Mutations at the Interface of a Nanobody and a PqqD Family Protein

The target is a PqqD family protein from a Flavobacteriaceae bacterium.

Target sequence: MNKITKIKITKEEYKNISKYTAIPIGIVFLEEKKGCYLQGNKEDFEKLLDKLSNYFVEHGTDKKEEINAIGYNIERLIDKLSIIYDEN

Starting nanobody, numbered sequentially from its first residue: QVQLQESGGGLVQAGGSLRLSCVASGRYFSKELMVWFRQAPGKERKFVAAIHGEDTKYAESVKGRFTISRDNAKNTVHLQMNSLKPEDTAVYYCHSMPLRSGPGYWGKGTQVTVSS

In silico complex, binder last:
């Protein structure tokens, strides 16, 4: 049985993800009393992580060889979403 | 938690080569985005190279001279540095995305010094 994972994010983080890449159809955005979440299975979150990593490679650094704001945003998003790899 | 350790730095004459290694301990995912940075004294940390899957990206200043690679069986990322120049002198840091360590887990890196 595929485990459904629910990951807390902010509305701003969701908007950033949506700017960077299409969110896999199996991942839904939820607004609940306790906060906002992305919910989906591990495979779909892995696809999202892959898409964000690709965007970092293409857009996450500038011509001065520095990580730009997009790159830092992606770093934080990847760290937050990687909870799917925690053992439970 | 993932911890990264850099090694392979040293003193080398211009034109020489060094091979840096970054060994991940704890959980390591073969599809993680892995990035090398470097920082010279008094300068901002600079991007050097990244690898994600088969995709690589290099800073223009190292393109053609440096090669990033990954050995998933050993949880290791390498940076092969050829045709070294004094401008390459810096502390080199390995960074994994997703990195669970946060800012407080940046290690000391590995020093590369290129003499003319």
């Amino acid at each position: 049985m595929n485990k459904i994972t629910k990951i807390k994010i902010t509305k701003e983080e969701y908007k950033n993800i949506s700017k960077y890449t299409a969110i896999p159809i199996g991942i839904v955005f939820l607004e609940e009393k306790k906060g906002c979440y992305l919910q989906g299975n591990k495979e779909d979150f892995e696809k999202l992580l892959d898409k964000l990593s690709n965007y970092f490679v293409e857009h996450g650094t500038d011509k001065k060889e520095e990580i730009n704001a997009i790159g830092y945003n992606i770093e934080r998003l990847i760290d937050k979403l990687s909870i799917i790899y925690d053992e439970n | 938690q993932v911890q990264l350790q850099e090694s392979g730095g040293g003193l080398v004459q211009a034109g020489g080569s060094l091979r840096l290694s970054c060994v991940a301990s704890g959980r390591y995912f073969s599809k993680e985005l892995m990035v090398w940075f470097r920082q010279a004294p008094g300068k901002e940390r600079k991007f050097v190279a990244a690898i994600h899957g088969e995709d690589t990206k290099y800073a223009e200043s190292v393109k053609g001279r440096f090669t990033i690679s990954r050995d998933n069986a050993k949880n290791t990322v390498h940076l092969q540095m050829n045709s070294l120049k004094p401008e390459d002198t810096a502390v080199y840091y390995c960074h994994s995305m997703p990195l669970r360590s946060g800012p407080g887990y940046w290690g000391k890196g590995t020093q590369v010094t290129v003499s003319s």

Everything said here about structure or binding comes from computer prediction, and none of it has been measured in a laboratory.

1. Versus the incumbent, which is the starting nanobody, p.Ala59Leu+p.Leu99Tyr is predicted to bind far worse. Residue 59 lies in CDR2, where the incumbent's small Ala59 packs against target Glu65. Residue 99 lies in CDR3, where the backbone of Leu99 hydrogen-bonds to target Asp79. For the double mutant the model settles on no trustworthy arrangement, so neither new side chain can be assigned a contact. Both replacements are larger than the originals, and crowding may be the cause, but the pair cannot be separated. The starting nanobody remains the incumbent.

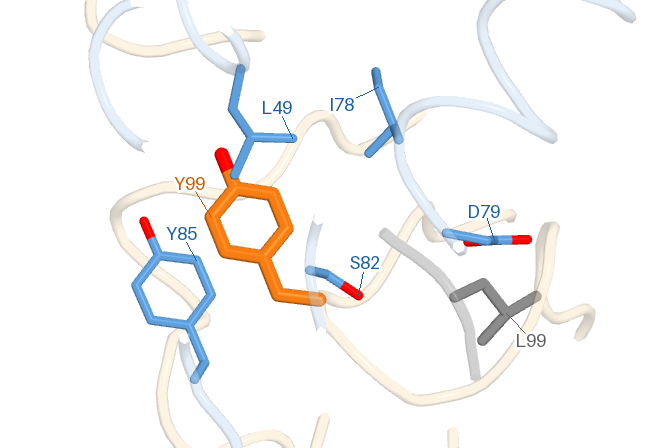
Close-up of p.Leu99Tyr, the variant laid onto the earlier design's pose, with the old side chain in gray, the new one in orange and target residues Leu49, Ile78, Asp79, Ser82 and Tyr85 in blue. Dashes in these pictures mark polar contacts in a single prediction; only those that persist from model to model count as bonds in the text.

2. Against the target, the p.Met97Leu+p.Pro98Gln variant is predicted to perform about on par with the incumbent. Both mutations are in CDR3. Met97 packs on target Phe56, Glu75 and Ile78, and Leu97 keeps all three contacts. Pro98 packs on Ile78 and Ser82, whereas Gln98 keeps only Ile78. Leucine and methionine are both nonpolar and similar in size, which probably explains why this largely hydrophobic patch accepts either. Neither mutation is carried forward.

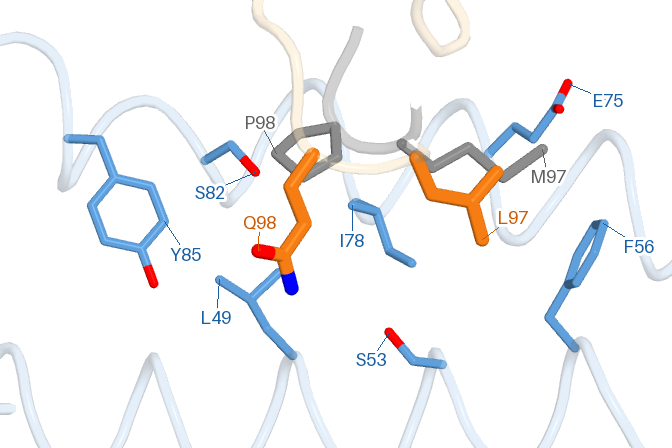
Close-up of p.Met97Leu+p.Pro98Gln, with target residues Leu49, Ser53, Phe56, Glu75, Ile78, Ser82 and Tyr85.

3. Versus the incumbent, the p.Val35Ile+p.Arg100Asn variant is probably an equally good binder, as far as the model can tell. In CDR1, Val35 only grazes target Phe56, while the larger Ile35 packs against it. In CDR3, Arg100 has much more to lose: it hydrogen-bonds to the backbone of target Ser82, packs on that residue and forms a salt bridge with Asp86. Asn100 has no lasting contact with the target. The added hydrophobic contact may offset the lost charge pair, though the two effects are not isolated. The incumbent is unchanged.

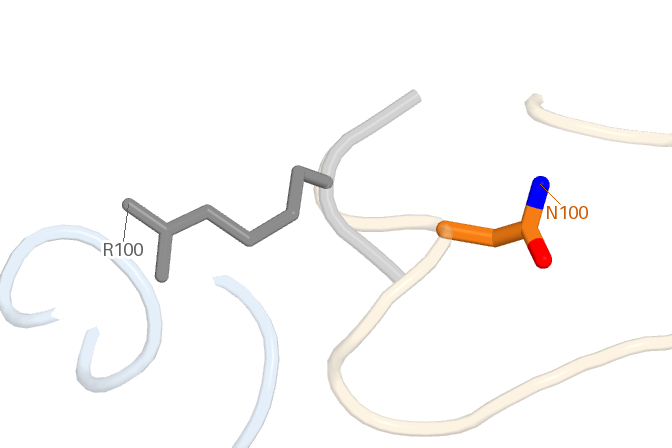
Close-up of p.Arg100Asn, the old binder laid onto the new pose, with no target residue close enough to be drawn.

4. Versus the incumbent, p.Phe29Ser+p.Met97Phe is predicted to bind about equally well. Residue 29, in CDR1, has no stable contact with the target either as phenylalanine or as serine. In CDR3, Phe97 packs on target Phe56, Glu75 and Ile78, just as Met97 does. The unchanged contacts agree with the unchanged prediction, and the likely reason is that one nonpolar side chain has replaced another. The starting nanobody still stands as the incumbent.

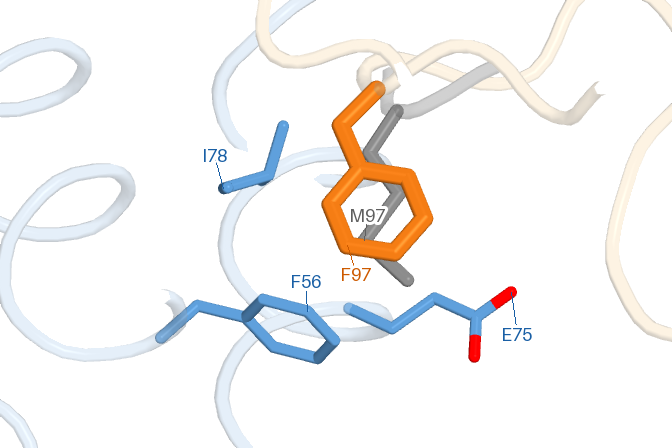
Close-up of p.Met97Phe, with target residues Phe56, Glu75 and Ile78.

5. Against the target, the p.His52Phe+p.Pro103Gly variant is predicted to perform better than the incumbent. In CDR2, His52 hydrogen-bonds to target Asp50 and Asn54 and packs on Asp50 and Ser53. Phe52 gives up the hydrogen bonds but packs on Asp50, Ser53 and Asn54 together. Residue 103, in CDR3, has no stable target contact before or after. The improvement comes even though two pairs of like charges now sit close together: binder Glu44 near target Glu66, and binder Asp55 near target Glu58. Phenylalanine's larger, less polar aromatic surface may account for the gain. Both mutations are carried forward in the new incumbent.

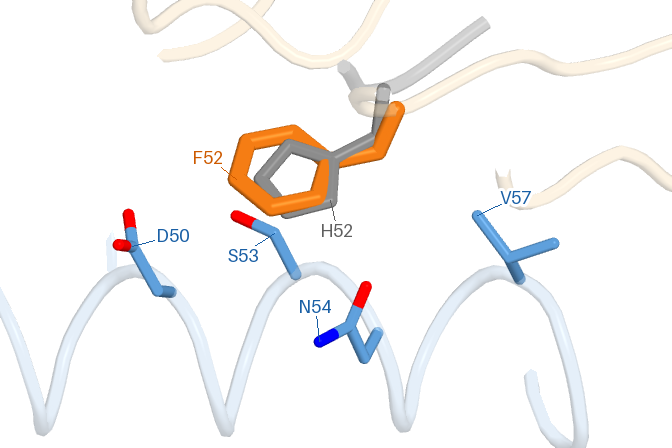
Close-up of p.His52Phe, with target residues Asp50, Ser53, Asn54 and Val57.

6. Versus the incumbent, the p.Tyr28Phe+p.Phe52Ser variant is probably the weaker binder, and the predicted loss is large. In CDR1, Tyr28 packs on target Tyr85, a contact that Phe28 does not hold here. In CDR2, Phe52 covers Asp50, Ser53 and Asn54, whereas Ser52 packs only on Ser53 and hydrogen-bonds to Asn54. Serine is probably too small to replace the aromatic surface, but the share owed to each mutation is unknown. The incumbent keeps Tyr28 and Phe52.

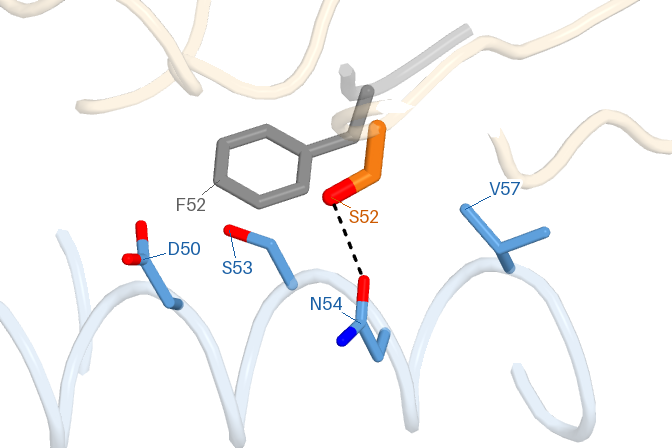
Close-up of p.Phe52Ser, with target residues Asp50, Ser53, Asn54 and Val57.

7. Versus the incumbent, p.Leu33Val+p.Pro98Met is predicted to bind better. In CDR1, Val33 packs on target Ser53 and Phe56, as Leu33 did. In CDR3, Pro98 packs on Ile78 and Ser82, while Met98 packs on Ser82 and Tyr85. The longer methionine side chain may be what allows contact with Tyr85, although the pair was changed together and the credit cannot be assigned. Val33 and Met98 join Phe52 and Gly103 in the new incumbent.

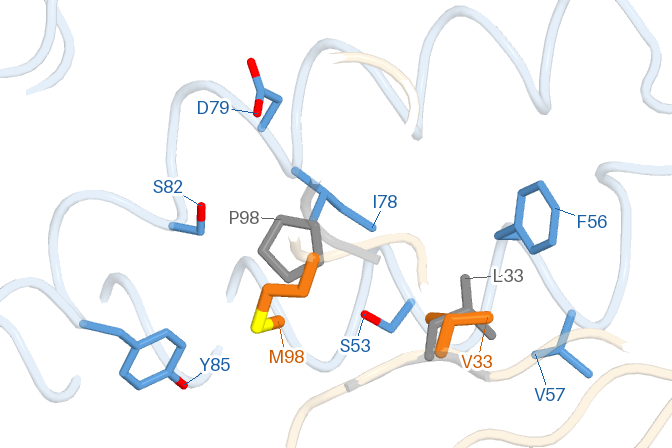
Close-up of p.Leu33Val+p.Pro98Met, with target residues Ser53, Phe56, Val57, Ile78, Asp79, Ser82 and Tyr85.

8. Against the target, the p.Ala59Gln+p.Met98Ala variant is predicted to perform worse than the incumbent. In CDR2, Gln59 keeps the packing on target Glu65 and adds a hydrogen bond to it, but binder Ser61 loses its own hydrogen bond to that same residue. In CDR3, Met98 packs on Ser82 and Tyr85, while Ala98 has no stable contact. Neighboring Leu99 now packs on both of those residues, and the backbone of Arg100 hydrogen-bonds to Ser82. Alanine's short side chain probably leaves a hydrophobic contact unfilled that these gains do not repay. Ala59 and Met98 stay.

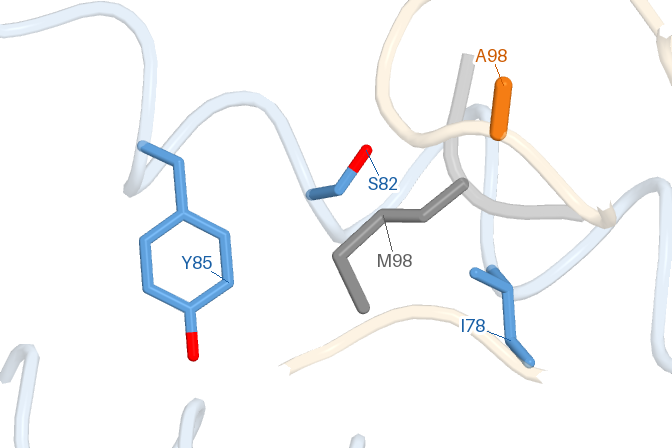
Close-up of p.Met98Ala, with target residues Ile78, Ser82 and Tyr85.

9. Versus the incumbent, the p.Ile51Leu+p.Lys57Gln variant is probably the weaker binder, again by a large predicted margin. Both residues are in CDR2. Ile51 merely brushes target Val57, and Leu51 does not touch the target stably. Lys57 packs on Val57 and hydrogen-bonds to the backbone of Glu58; Gln57 keeps only the packing. Elsewhere, binder Lys31 loses its salt bridge with Asp50, and Val33 its packing on Phe56. Lysine's positive charge may suit the surroundings of acidic Glu58 better than neutral glutamine does. The incumbent retains Ile51 and Lys57.

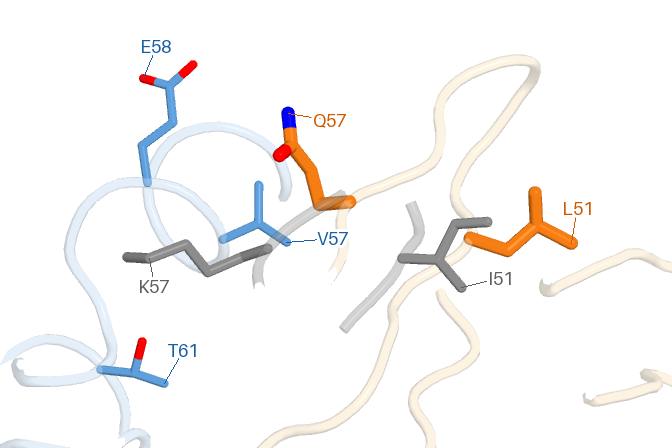
Close-up of p.Ile51Leu+p.Lys57Gln, with target residues Val57, Glu58 and Thr61.

10. Versus the incumbent, p.Phe52Asn+p.His95Phe is predicted to bind far worse. In CDR2, Asn52 hydrogen-bonds to target Asn54 but loses the packing that Phe52 has on Asp50, Ser53 and Asn54. In CDR3, His95 hydrogen-bonds to Glu75, which Phe95 only grazes. Binder Lys31 also loses its salt bridge with Asp50 and its packing on Tyr85. Phenylalanine cannot hydrogen-bond through its side chain, so it probably suits acidic Glu75 poorly, though the damage may equally come from residue 52. Neither mutation is retained.

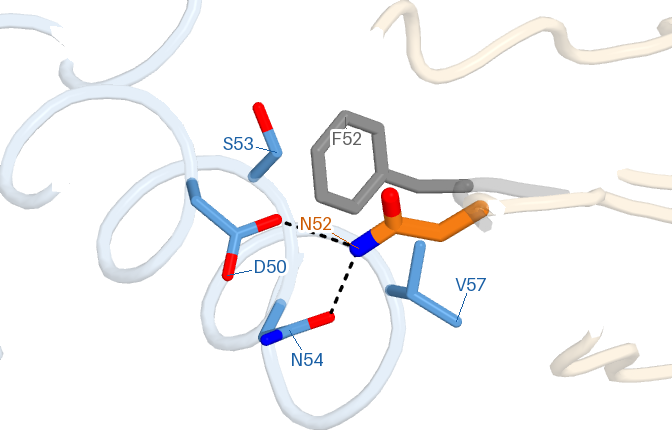
Close-up of p.Phe52Asn, with target residues Asp50, Ser53, Asn54 and Val57.

11. Against the target, the p.Tyr28Phe+p.Arg100Lys variant is predicted to perform about on par with the incumbent. This time Phe28, in CDR1, keeps the packing on target Tyr85. In CDR3, Arg100 packs on Asp86 and forms a salt bridge with it; Lys100 keeps the salt bridge but not the packing. The preserved positive charge opposite Asp86 is a likely reason for the small effect. The result also hints that p.Tyr28Phe was not the main problem in candidate 6, although the background has changed since. The incumbent stays as it was.

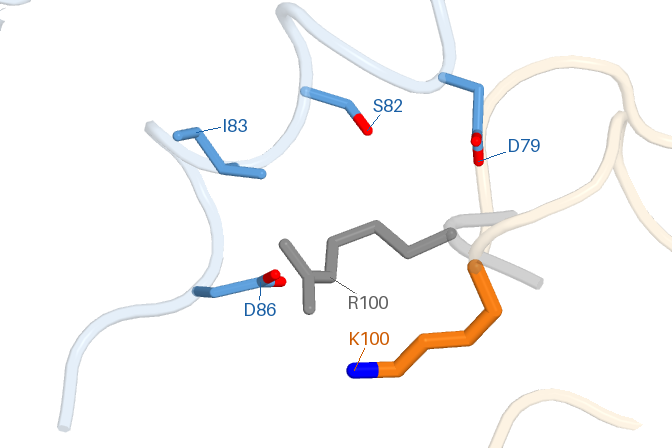
Close-up of p.Arg100Lys, with target residues Asp79, Ser82, Ile83 and Asp86.

12. Versus the incumbent, the p.Asp55Leu+p.Gly103Pro variant is probably an equally good binder, with no clear predicted difference. In CDR2, Asp55 packs on target Val57 and Glu58, but its negative charge lies close to that of Glu58. Leu55 removes the clash of charges and packs on Asn54 as well. In CDR3, Gly103 only skims Glu75, and Pro103 does not touch the target stably. The contacts alone do not explain why relieving the like charges brings no visible gain. Asp55 and Gly103 remain.

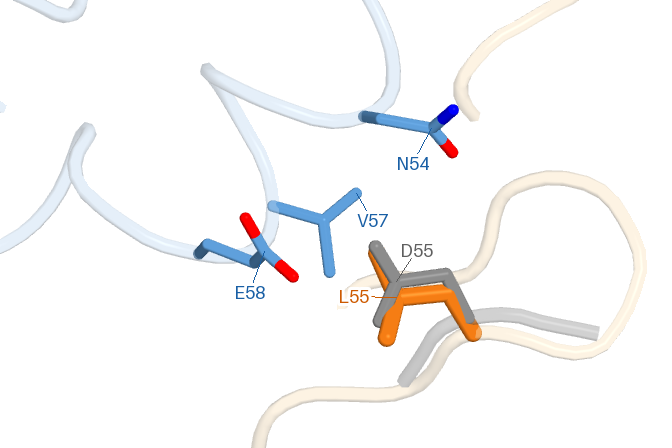
Close-up of p.Asp55Leu, with target residues Asn54, Val57 and Glu58.

13. Versus the incumbent, p.Phe52His+p.Arg100Gly is predicted to bind worse. In CDR2, His52 packs on target Asp50 and Ser53 and hydrogen-bonds to Asn54, in place of Phe52's packing on all three. In CDR3, Gly100 barely reaches Ser82 and Asp86, and the salt bridge with Asp86 is gone. Binder Lys31 loses its salt bridge with Asp50, while the backbone of Gly103 gains a hydrogen bond to Asp79. Glycine has no charged side chain to pair with Asp86, which may contribute. Phe52 and Arg100 are kept.

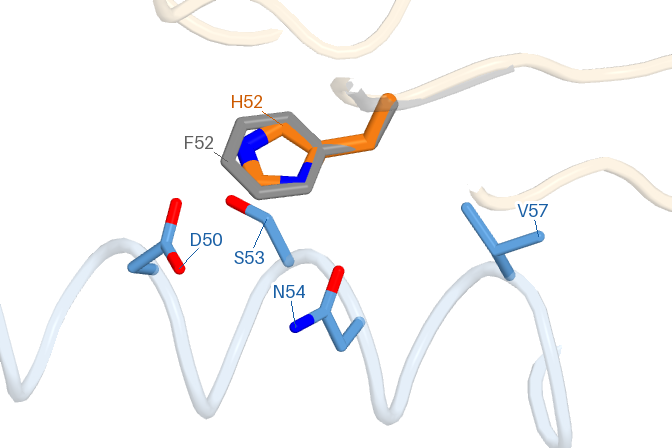
Close-up of p.Phe52His, with target residues Asp50, Ser53, Asn54 and Val57.

14. Against the target, the p.Lys57Ile+p.Ser101Ile variant is predicted to perform far worse than the incumbent. In CDR2, Ile57 still packs on target Val57 but loses Lys57's hydrogen bond to the backbone of Glu58. In CDR3, Ser101 has only a marginal contact with Asp79, and Ile101 has none that lasts. Binder Lys46 also loses its hydrogen bond to the backbone of target Lys64. Isoleucine keeps the hydrophobic half of lysine's role but not the polar, charged half, which is a plausible reason for the drop. The incumbent is unchanged.

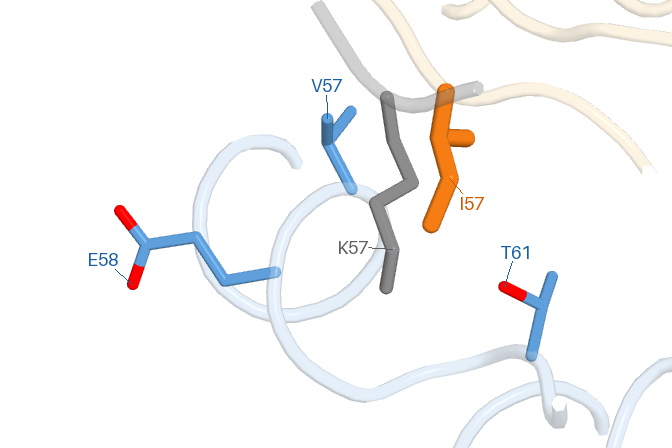
Close-up of p.Lys57Ile, with target residues Val57, Glu58 and Thr61.

15. Versus the incumbent, the p.Asp55Asn+p.Met97Leu variant is probably the stronger binder, according to the model. In CDR2, Asn55 hydrogen-bonds to target Asn54 and Glu58 and still packs on Val57, whereas Asp55 placed a negative charge near Glu58. In CDR3, Met97 packs on Phe56 and Glu75, and Leu97 packs on these and on Ile78. Asparagine is neutral yet polar, so it probably removes the repulsion while still allowing hydrogen bonds. The share owed to Leu97 remains open. Both mutations enter the new incumbent.

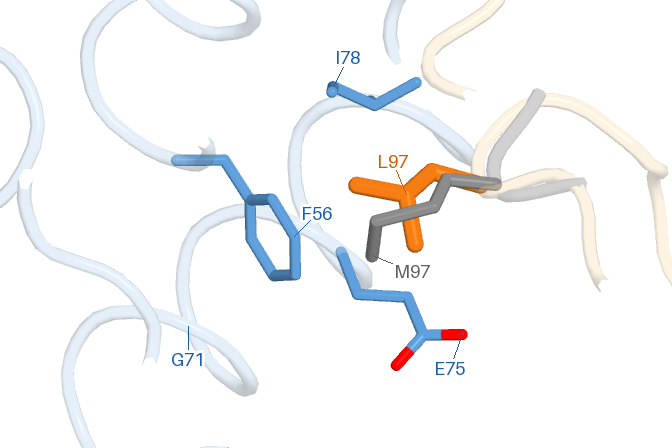
Close-up of p.Met97Leu, with target residues Phe56, Gly71, Glu75 and Ile78.

16. Versus the incumbent, p.Phe52Arg+p.Arg100Asn is predicted to bind far worse. In CDR2, Arg52 packs on target Asp50 and Ser53 and forms a salt bridge with Asp50, but loses Asn54. At the same time binder Lys31 loses its own salt bridge with Asp50, so the new charge pair may replace an old one rather than add to it. In CDR3, Asn100 barely touches Asp79, whereas Arg100 hydrogen-bonds to the backbone of Asp79, packs on Ile83 and pairs with Asp86. The two losses cannot be separated. Phe52 and Arg100 remain.

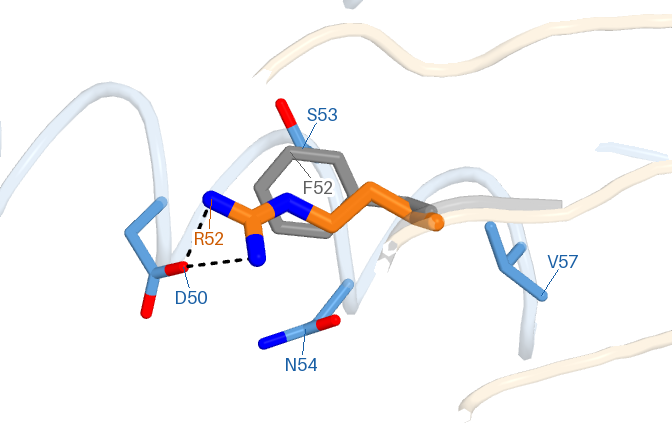
Close-up of p.Phe52Arg, with target residues Asp50, Ser53, Asn54 and Val57.

17. Against the target, the p.Asn55His+p.Leu97Trp variant is predicted to perform far worse than the incumbent. In CDR2, His55 only grazes target Asn54 and Val57, and the hydrogen bonds of Asn55 to Asn54 and Glu58 are lost. In CDR3, Trp97 packs on Phe56, Ile67 and Glu75 but gives up Ile78. Nearby, binder His95 loses its hydrogen bond to Glu75. Tryptophan is much bulkier than leucine and may disturb its neighbors, but His55 could be equally to blame. The incumbent keeps Asn55 and Leu97.

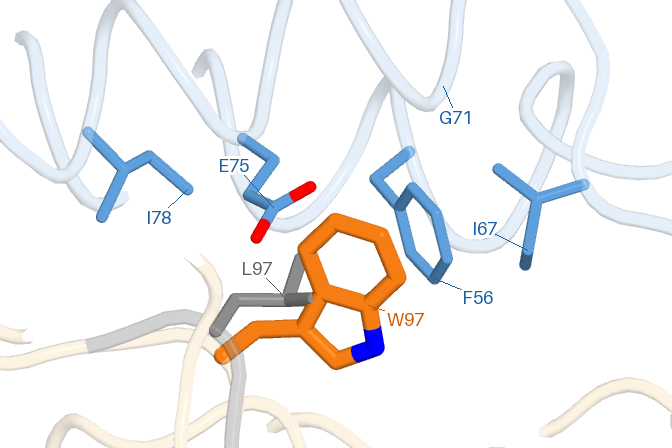
Close-up of p.Leu97Trp, with target residues Phe56, Ile67, Gly71, Glu75 and Ile78.

18. Versus the incumbent, the p.Arg27Thr+p.Phe52Leu variant is probably the weaker binder, with a large predicted loss. In CDR1, Arg27 makes only slight contact with target Glu87, and Thr27 makes none that lasts. In CDR2, Leu52 packs on Ser53 and Asn54 but no longer on Asp50. Binder Lys31 exchanges its salt bridge with Asp50 for one with target Glu46. Leucine is nonpolar but smaller than phenylalanine and not aromatic, so hydrophobicity alone may not be enough here. Arg27 and Phe52 stay.

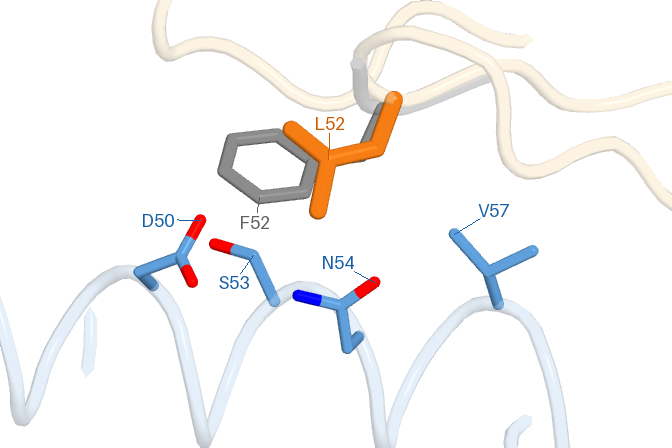
Close-up of p.Phe52Leu, with target residues Asp50, Ser53, Asn54 and Val57.

The overall best is therefore the incumbent set by candidate 15. It carries p.Leu33Val+p.His52Phe+p.Asp55Asn+p.Met97Leu+p.Pro98Met+p.Pro103Gly and is predicted to bind far better than the starting nanobody.

Best design: QVQLQESGGGLVQAGGSLRLSCVASGRYFSKEVMVWFRQAPGKERKFVAAIFGENTKYAESVKGRFTISRDNAKNTVHLQMNSLKPEDTAVYYCHSLMLRSGGGYWGKGTQVTVSS

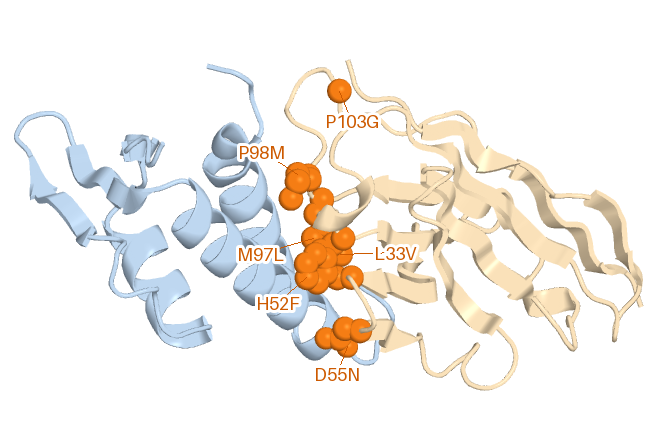
The whole final complex, with the target in pale blue, the binder in pale orange and the side chains that differ from the start as orange spheres.

What this target wants from a binder, as far as the predictions show, is an aromatic anchor in CDR2, a nonpolar patch in CDR3 and well-placed polar or charged groups around them. Position 52 gives the most consistent signal. Phenylalanine, packed on target Asp50, Ser53 and Asn54, is favored over serine, asparagine, histidine, arginine and leucine, although a second mutation came with every comparison.

Close by, the predictions favor lysine at 57, since neutral glutamine and isoleucine both appear in much weaker candidates. At 55, near Glu58, they favor a neutral polar asparagine; leucine looks tolerable, and histidine is doubtful. A small alanine at 59 seems the safer choice beside Glu65.

In CDR3, position 97 accepts methionine, leucine or phenylalanine against Phe56, Glu75 and Ile78, but tryptophan is a risk. Position 98 appears to favor a long nonpolar methionine near Ser82 and Tyr85 over alanine. Histidine at 95 can hydrogen-bond to Glu75, and its one replacement, phenylalanine, appears in a much weaker candidate. A positive charge at 100 can pair with Asp86, and lysine seems to serve as well as arginine. Asparagine there was tolerated once, so that charge may help without being essential.

Lys31 deserves protection too: it was never mutated, but its salt bridge with Asp50 disappears in several of the weaker candidates. The main things to avoid are a small or polar residue at 52, the loss of lysine at 57, and negative charge facing the target's acidic residues.